# Minibinder substitutions against a DUF4362 protein

The target is a DUF4362 domain-containing protein from Lachnospiraceae.

Target sequence: MDCSNPVKLLLSVSFDYTIEMAYQNNDILNTPDAKSINTGRLNLFIENVNNKISDCVFITTFGLDGPPTTSILKFDGNTISYTFDNSRYSKIPGDISSHKIKKIYTEKNKDGDNLIFTSYHAVTFDNVDYTIFNDFVFINVKRRY

Starting binder: MILEAIRKFVERLRRRGLENQEILNIIIAEYYNTSALYERFGPSSKKLKIMLEDLEKVIEELKEKVKKE

Predicted starting complex, target first:
Amino acid sequence: MDCSNPVKLLLSVSFDYTIEMAYQNNDILNTPDAKSINTGRLNLFIENVNNKISDCVFITTFGLDGPPTTSILKFDGNTISYTFDNSRYSKIPGDISSHKIKKIYTEKNKDGDNLIFTSYHAVTFDNVDYTIFNDFVFINVKRRY
Amino acid sequence: MILEAIRKFVERLRRRGLENQEILNIIIAEYYNTSALYERFGPSSKKLKIMLEDLEKVIEELKEKVKKE
């Protein structure tokens, strides 16, 4: 995938972008029922950054209502960029912003007995902290210890 | 409007055979994903703020149903 221009790539993403299309594009994604798919690809991106290997990934979230939200993480060997499309909520066509990222980190989270998730965060050089992906684990039956 | 969409989604999950605890977990996860979007746009997005508030209402409703089980 040619990732030289993440803004141009996001402009080409169809408003009718489907889960099947995202799956075939090898996106890191959350489904409308909040299942997390392809988290290993995001972990590989992080490993590639640590090893100074250029990389590029799509992250797509399908909510319960409305069109999906897609963003791109890119590493060119020196700089990480996080690019996301704001137009879904701004109603301004082509409202896409790109941010230089100084670090990516993860955080383990728990909500009640049945939901555990790893949140992935990208921090800009001016210290804005974006949650870029949540890797959810659902536990159908729990025993407390 | 947004609340109605969330409730229709809950009913769709229930008709597929999911239990209230399973539905609750999904709606909580949707809350966290919506919160991540809200971080990007902040208070300028009235739609996302309403969505978070409506998700909280449905979460409370589902928590009550789970307690009664």

All structures and binding effects here are computed predictions, not measurements.

## Mutant 1

The binder changes phenylalanine 9 to tyrosine and isoleucine 28 to tyrosine. Phe9 touches target Asp33 and Leu64, and Ile28 touches target Asp111 and Leu115.

For this binder, the pair is predicted to hinder binding, so the starting binder remains the parent sequence. Tyr9 hydrogen-bonds to the backbone of target Pro32 and Tyr28 keeps the same neighbours, leaving the decline unexplained.

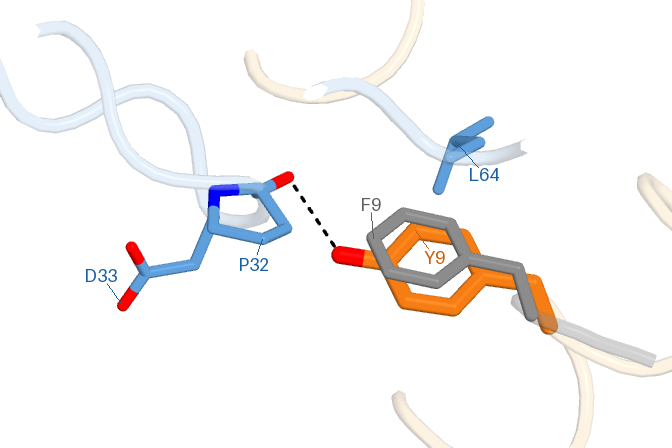
Phenylalanine 9 (gray) to tyrosine (orange), with target Pro32, Asp33 and Leu64 in blue. Throughout, dashed lines are the polar contacts of just the one model drawn; the description keeps to bonds found in a majority of the models.

## Mutant 2

The substitutions are phenylalanine 9 to histidine, asparagine 25 to aspartate and alanine 36 to aspartate. On the target, Phe9 meets Asp33 and Leu64, Asn25 meets Asn114 and Phe138, and Ala36 meets Thr131.

Think of this set as neutral for predicted binding; it is not kept. Asp36 gains a hydrogen bond to target Asn134, perhaps offsetting the binder's lost contacts with target Asn114.

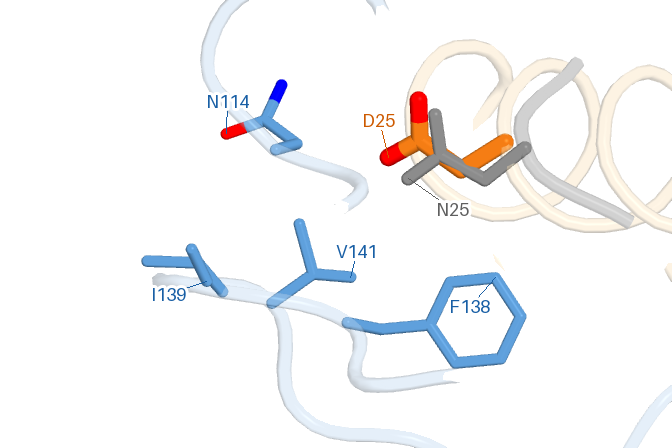
Asparagine 25 to aspartate, near target Asn114 and Phe138.

## Mutant 3

This mutant changes glutamate 30 to glutamine, glutamate 39 to lysine and phenylalanine 41 to methionine. Glu30 touches target Leu64, Glu39 hydrogen-bonds to target Thr131, and Phe41 rests against target Asn86 and Tyr89.

Introduced together, they improve predicted affinity, and the mutant becomes the parent sequence. Gln30 hydrogen-bonds to the target backbone at Pro32 and Phe62, Lys39 switches to the backbone of target Asp129, and Met41 keeps the same partners. Unlike glutamate, glutamine can donate hydrogen bonds to backbone carbonyls, which may contribute, though its effect is not isolated.

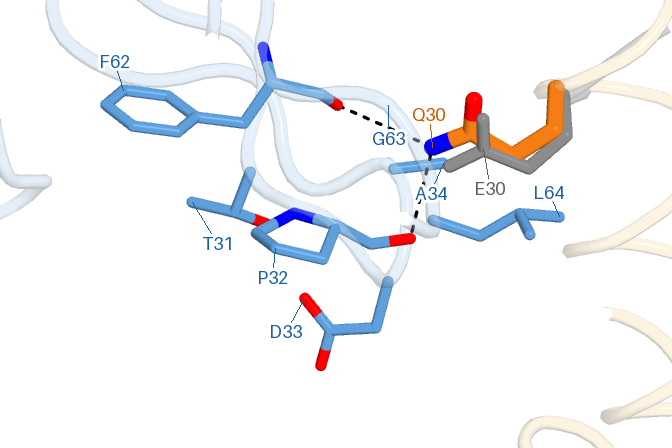
Glutamate 30 to glutamine, near target Pro32, Phe62 and Leu64.

## Mutant 4

The binder changes leucine 13 to phenylalanine, tyrosine 32 to valine and lysine 47 to tyrosine. Leu13 grazes target Asp33, Tyr32 hydrogen-bonds to target Asp111 beside Phe117 and Phe136, and Lys47 touches target Tyr89.

For this binder, the trio is modelled as binding-neutral and is not kept. Val32 loses the hydrogen bond but retains both target phenylalanines, while Phe13 reaches target Leu64, possibly compensating.

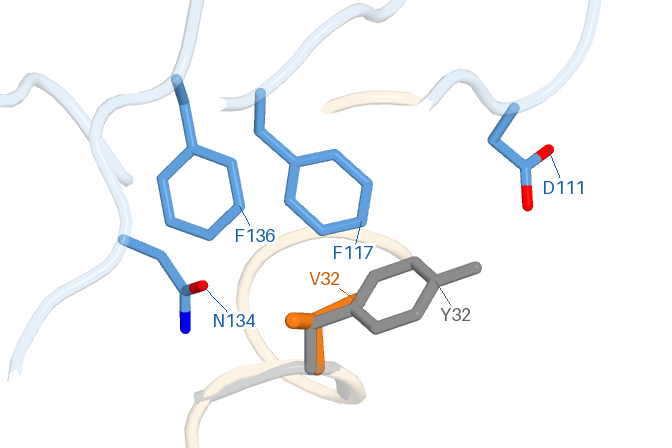
Tyrosine 32 to valine, near target Asp111, Phe117 and Phe136.

## Mutant 5

The substitutions are asparagine 25 to leucine and asparagine 33 to aspartate. Asn25 touches target Asn114 and Phe138, and Asn33 hydrogen-bonds to target Asn30 and Asn134.

Think of the pair as an upgrade to predicted binding; both join the parent sequence. Binder Asp33 keeps those bonds and Leu25 adds target Val141. Binder Leu18 and Glu22 now reach target Arg144 and Arg143, respectively. Closer contact with the target's C-terminal tail may help, but neither substitution can be credited alone.

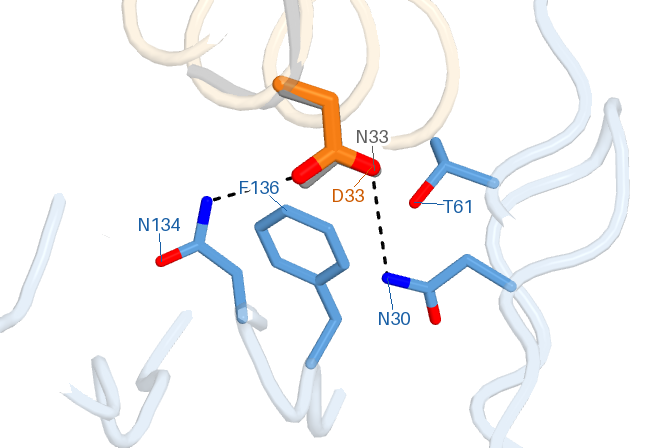
Asparagine 33 to aspartate, near target Asn30 and Asn134.

## Mutant 6

This mutant changes leucine 25 to glutamine, alanine 29 to leucine and arginine 40 to asparagine. Leu25 touches target Asn114, Phe138 and Val141, Ala29 faces target Phe136, and Arg40 hydrogen-bonds to target Tyr82 and Asn86.

Introduced into the binder, they severely compromise predicted affinity and are dropped. Asn40 bonds to the backbone of target Thr131 instead, Gln25 loses target Asn114 and Val141, and Leu29 extends to target Leu115 and Phe117. Losing arginine's reach or crowding position 29 could be responsible.

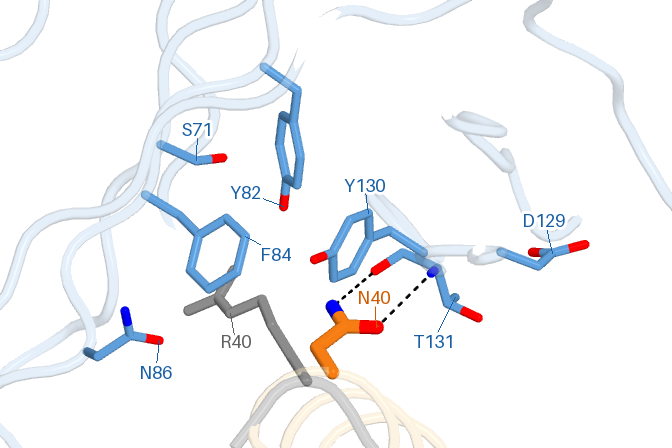
Arginine 40 to asparagine, near target Tyr82, Asn86 and Thr131.

## Mutant 7

The binder changes alanine 5 to glycine, glycine 17 to alanine and arginine 40 to proline. Ala5 touches target Asp65, Gly17 skims target Arg144, and Arg40 bonds to target Tyr82 and Asn86.

For this binder, the set is expected to hinder binding greatly and is discarded. The binder shifts: Ala17's backbone bonds to target Tyr145, Gly5 has no lasting contact, and Pro40 loses arginine's hydrogen bonds. Proline and glycine may also destabilize their helices.

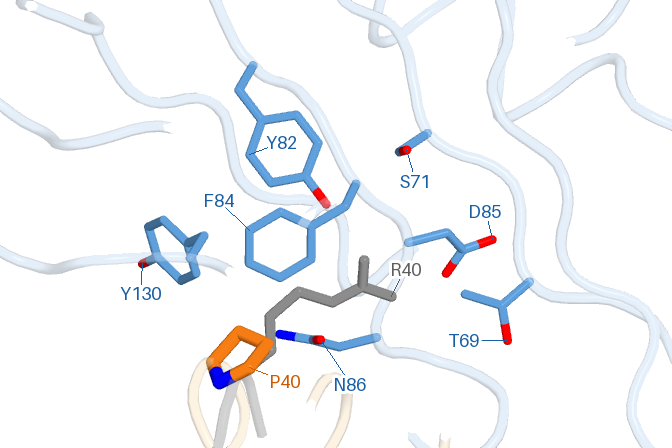
Arginine 40 to proline, near target Tyr82, Phe84 and Asn86.

## Mutant 8

The substitutions are leucine 25 to methionine, aspartate 33 to isoleucine and arginine 40 to leucine. Leu25 reaches target Val141, binder Asp33 bonds to target Asn30 and Asn134, and Arg40 bonds to target Tyr82 and Asn86.

Think of these as a downgrade to predicted binding; the parent sequence stands. Met25 loses target Val141, while Ile33 and Leu40 still touch the target but lose the hydrogen bonds. Hydrophobic contact appears to be a poor replacement at one or both polar sites.

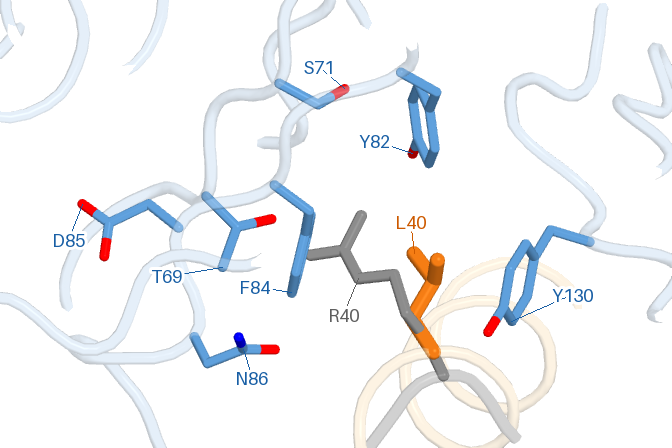
Arginine 40 to leucine, near target Tyr82, Phe84 and Tyr130.

## Mutant 9

This mutant changes phenylalanine 9 to lysine and leucine 25 to alanine. Phe9 lies against target Pro32 and Leu64, and Leu25 against target Asn114, Phe138 and Val141.

Introduced together, they conserve predicted affinity and are not adopted. Lys9 retains target Leu64 and Ala25 retains target Phe138, suggesting that neither large hydrophobic side chain is essential.

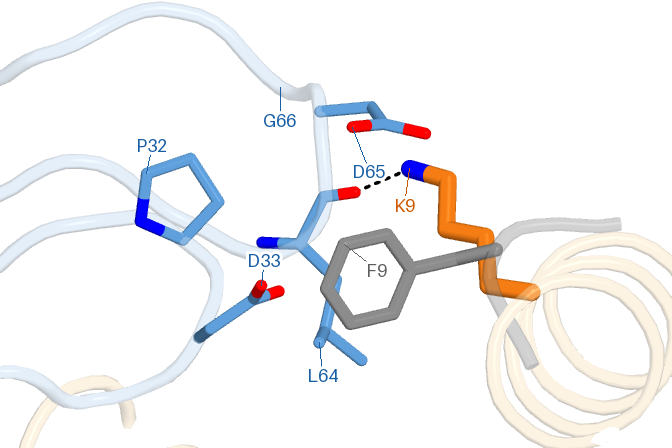
Phenylalanine 9 to lysine, near target Pro32 and Leu64.

## Mutant 10

The binder changes arginine 16 to glutamate, leucine 18 to lysine and aspartate 33 to asparagine. Arg16 forms a salt bridge with target Asp33, Leu18 touches target Arg144, and the binder's own Asp33 bonds to target Asn30 and Asn134.

For this binder, the combination is predicted to be binding-neutral and is not kept. Lys18 takes over the salt bridge and Asn33 preserves the hydrogen bonds, which probably explains the tolerance.

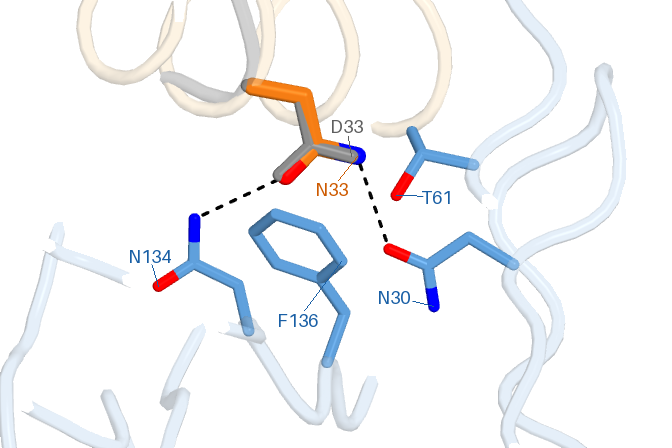
Aspartate 33 to asparagine, near target Asn30 and Asn134.

## Mutant 11

The substitutions are alanine 5 to valine and alanine 36 to serine. These alanines touch target Asp65 and Thr131, respectively.

Think of the pair as neutral for modelled binding; the parent sequence stays. Both contacts persist, and Ser36 adds a hydrogen bond to target Asn134, which may merely repay the cost of displacing water.

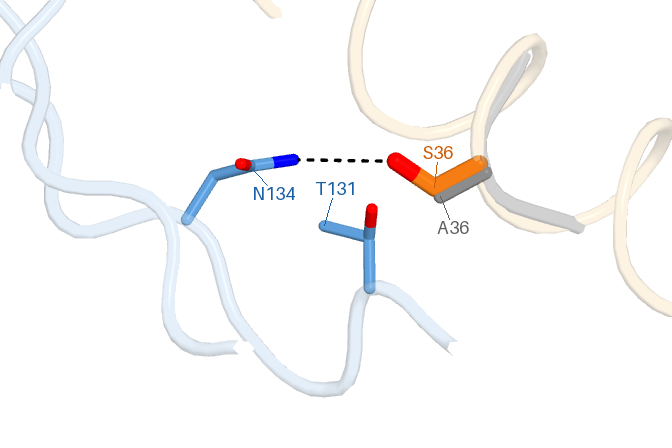
Alanine 36 to serine, near target Thr131 and Asn134.

## Mutant 12

This mutant changes alanine 29 to glutamate, arginine 40 to phenylalanine and leucine 48 to isoleucine. Ala29 faces target Phe136, Arg40 bonds to target Tyr82 and Asn86, and Leu48 touches target Tyr89.

Introduced into the binder, they sharply reduce computed affinity and are dropped. Glu29 forms a salt bridge with target Arg143 and Ile48 keeps its partner, but Phe40 sits among the target's aromatic rings without hydrogen bonds. That loss, or bulk and charge at position 29, may outweigh the bridge.

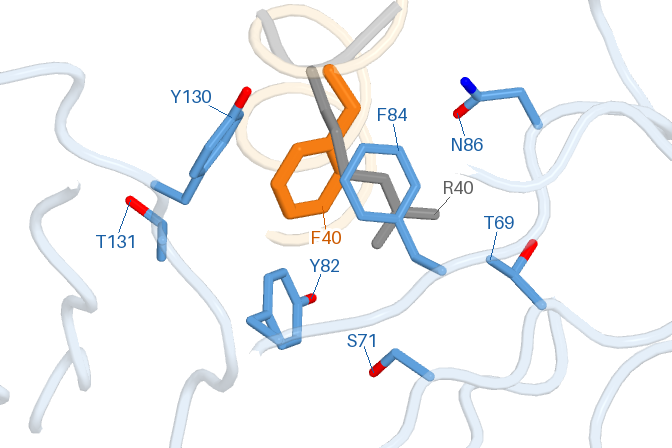
Arginine 40 to phenylalanine, near target Tyr82, Phe84 and Tyr130.

## Mutant 13

The binder changes glutamate 22 to glutamine, tyrosine 32 to glutamine and arginine 40 to proline. Glu22 forms a salt bridge with target Arg143, Tyr32 bonds to target Asp111, and Arg40 bonds to target Tyr82 and Asn86.

For this binder, the trio strongly hinders predicted binding and is discarded. Gln32 keeps its bond, Gln22 trades the bridge for a bond to the backbone of target Lys142, and Pro40 touches only target Tyr130. Lost polar contacts and helix strain are plausible causes.

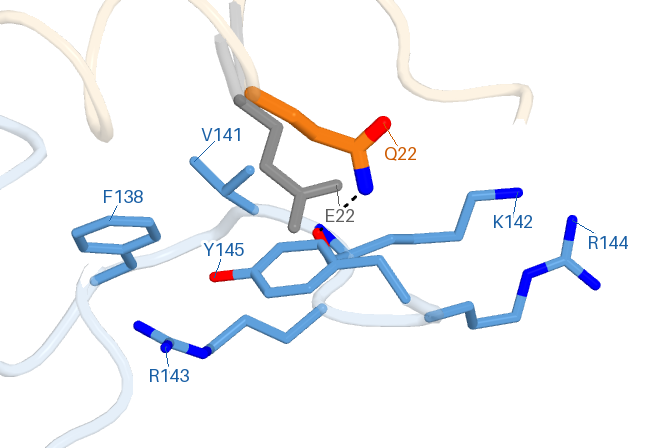
Glutamate 22 to glutamine, near target Lys142, Arg143 and Arg144.

## Mutant 14

The substitutions are alanine 5 to methionine, phenylalanine 9 to isoleucine and tyrosine 32 to tryptophan. Ala5 touches target Asp65, Phe9 meets target Pro32 and Leu64, and Tyr32 meets target Asp111, Phe117 and Phe136.

Think of this set as neutral for expected binding; it is not adopted. Met5 keeps target Asp65, Ile9 keeps target Leu64, and Trp32 reproduces tyrosine's hydrogen bond and aromatic contacts, so the replacements seem to do similar jobs.

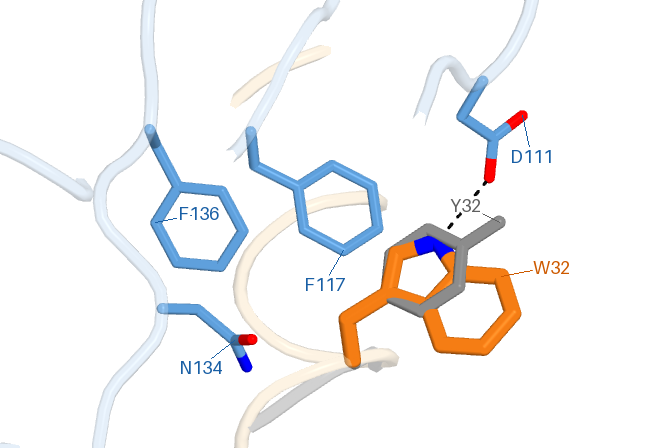
Tyrosine 32 to tryptophan, near target Asp111, Phe117 and Phe136.

## Mutant 15

This mutant changes alanine 5 to methionine, arginine 16 to glutamine and aspartate 33 to asparagine. Ala5 touches target Asp65, Arg16 pairs with target Asp33 close to Lys35, and binder Asp33 bonds to target Asn30 and Asn134.

Introduced together, they leave predicted affinity about the same and are not kept. Met5 adds target Leu64 and Asn33 keeps its bonds. Gln16 loses the salt bridge but also the repulsion from target Lys35, effects that may cancel.

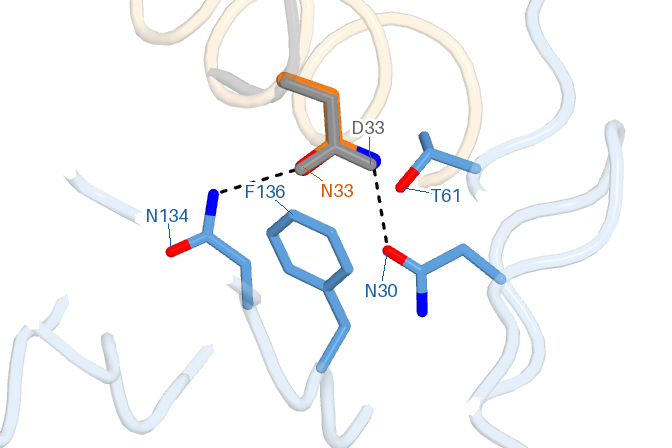
Aspartate 33 to asparagine, near target Asn30, Thr61, Asn134 and Phe136.

## Mutant 16

The binder changes alanine 29 to leucine and aspartate 33 to lysine. Both original residues touch target Phe136, and the aspartate bonds to target Asn30 and Asn134.

For this binder, the pair is predicted to hinder binding severely and is dropped. Lys33 bonds instead to the target backbone at Thr31 and Phe62, and Leu29 adds target Ala34, Leu115 and Phe138. Binder Leu18 and Glu22 lose contacts with the target's tail, suggesting that the extra bulk disturbs the fit.

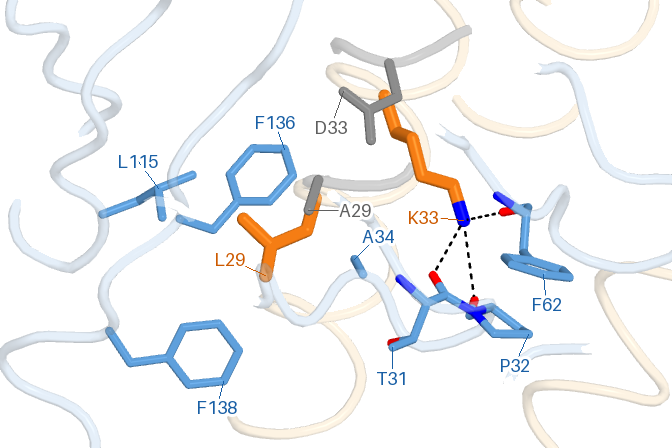
Aspartate 33 to lysine and alanine 29 to leucine, near target Thr31, Phe62 and Phe136.

## Mutant 17

The substitutions are glycine 17 to proline, glutamine 21 to arginine and isoleucine 28 to leucine. Gly17 grazes target Arg144, Gln21 bonds to target Asn114, and Ile28 rests against target Asp111 and Leu115.

Think of these as a downgrade to computed binding; none is kept. Arg21 retains the bond, but Leu28 only brushes its partners, Pro17 has no lasting contact, and binder Arg16 loses its salt bridge. Looser packing or a stiffened binder loop could explain the decline.

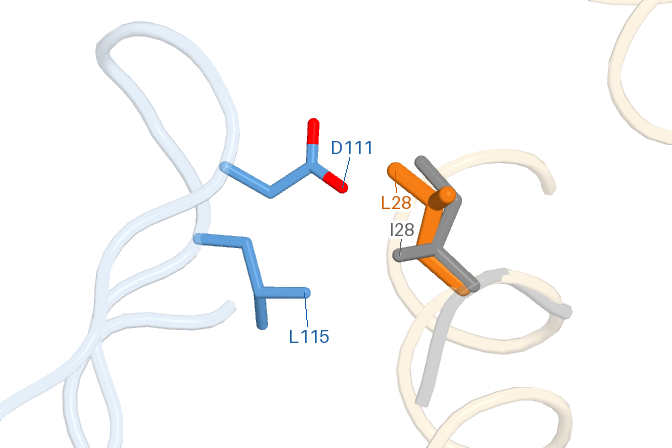
Isoleucine 28 to leucine, near target Asp111 and Leu115.

## What the predictions favor

The best design overall is mutant 5, which differs from the start by carrying Leu25, Gln30, Asp33, Lys39 and Met41.

Final binder: MILEAIRKFVERLRRRGLENQEILLIIIAQYYDTSALYKRMGPSSKKLKIMLEDLEKVIEELKEKVKKE

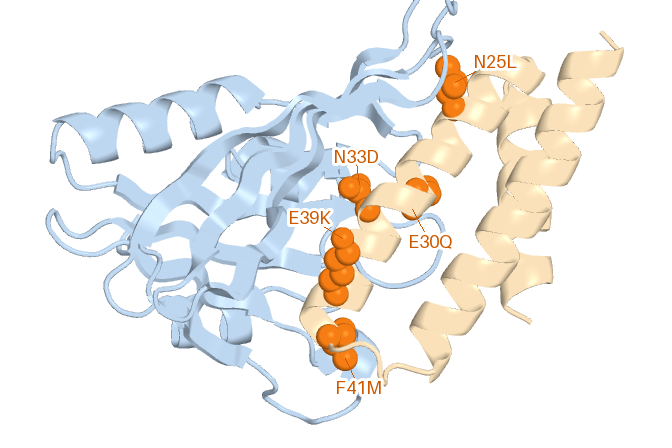
The final complex, with the target pale blue, the binder pale orange and side chains changed from the start as orange spheres.

The binder's second helix carries most of the interface. Because substitutions always come in groups, preferences at single positions are inferences. The predictions favor Arg40 bonding to target Tyr82 and Asn86, a small Ala29 against target Phe136, and aspartate or asparagine at position 33 bonding to target Asn30 and Asn134. More tentatively, they favor Gln30 against the target backbone, Ile28 beside target Leu115, and Glu22 opposite target Arg143.

Binder positions 5, 9, 25, 32 and 36 each accept several side chains, with tolerated variants at 32 all keeping contact with target Phe117 and Phe136. The predictions argue against replacing Arg40, enlarging Ala29, or placing isoleucine or lysine at position 33, even when new contacts appear.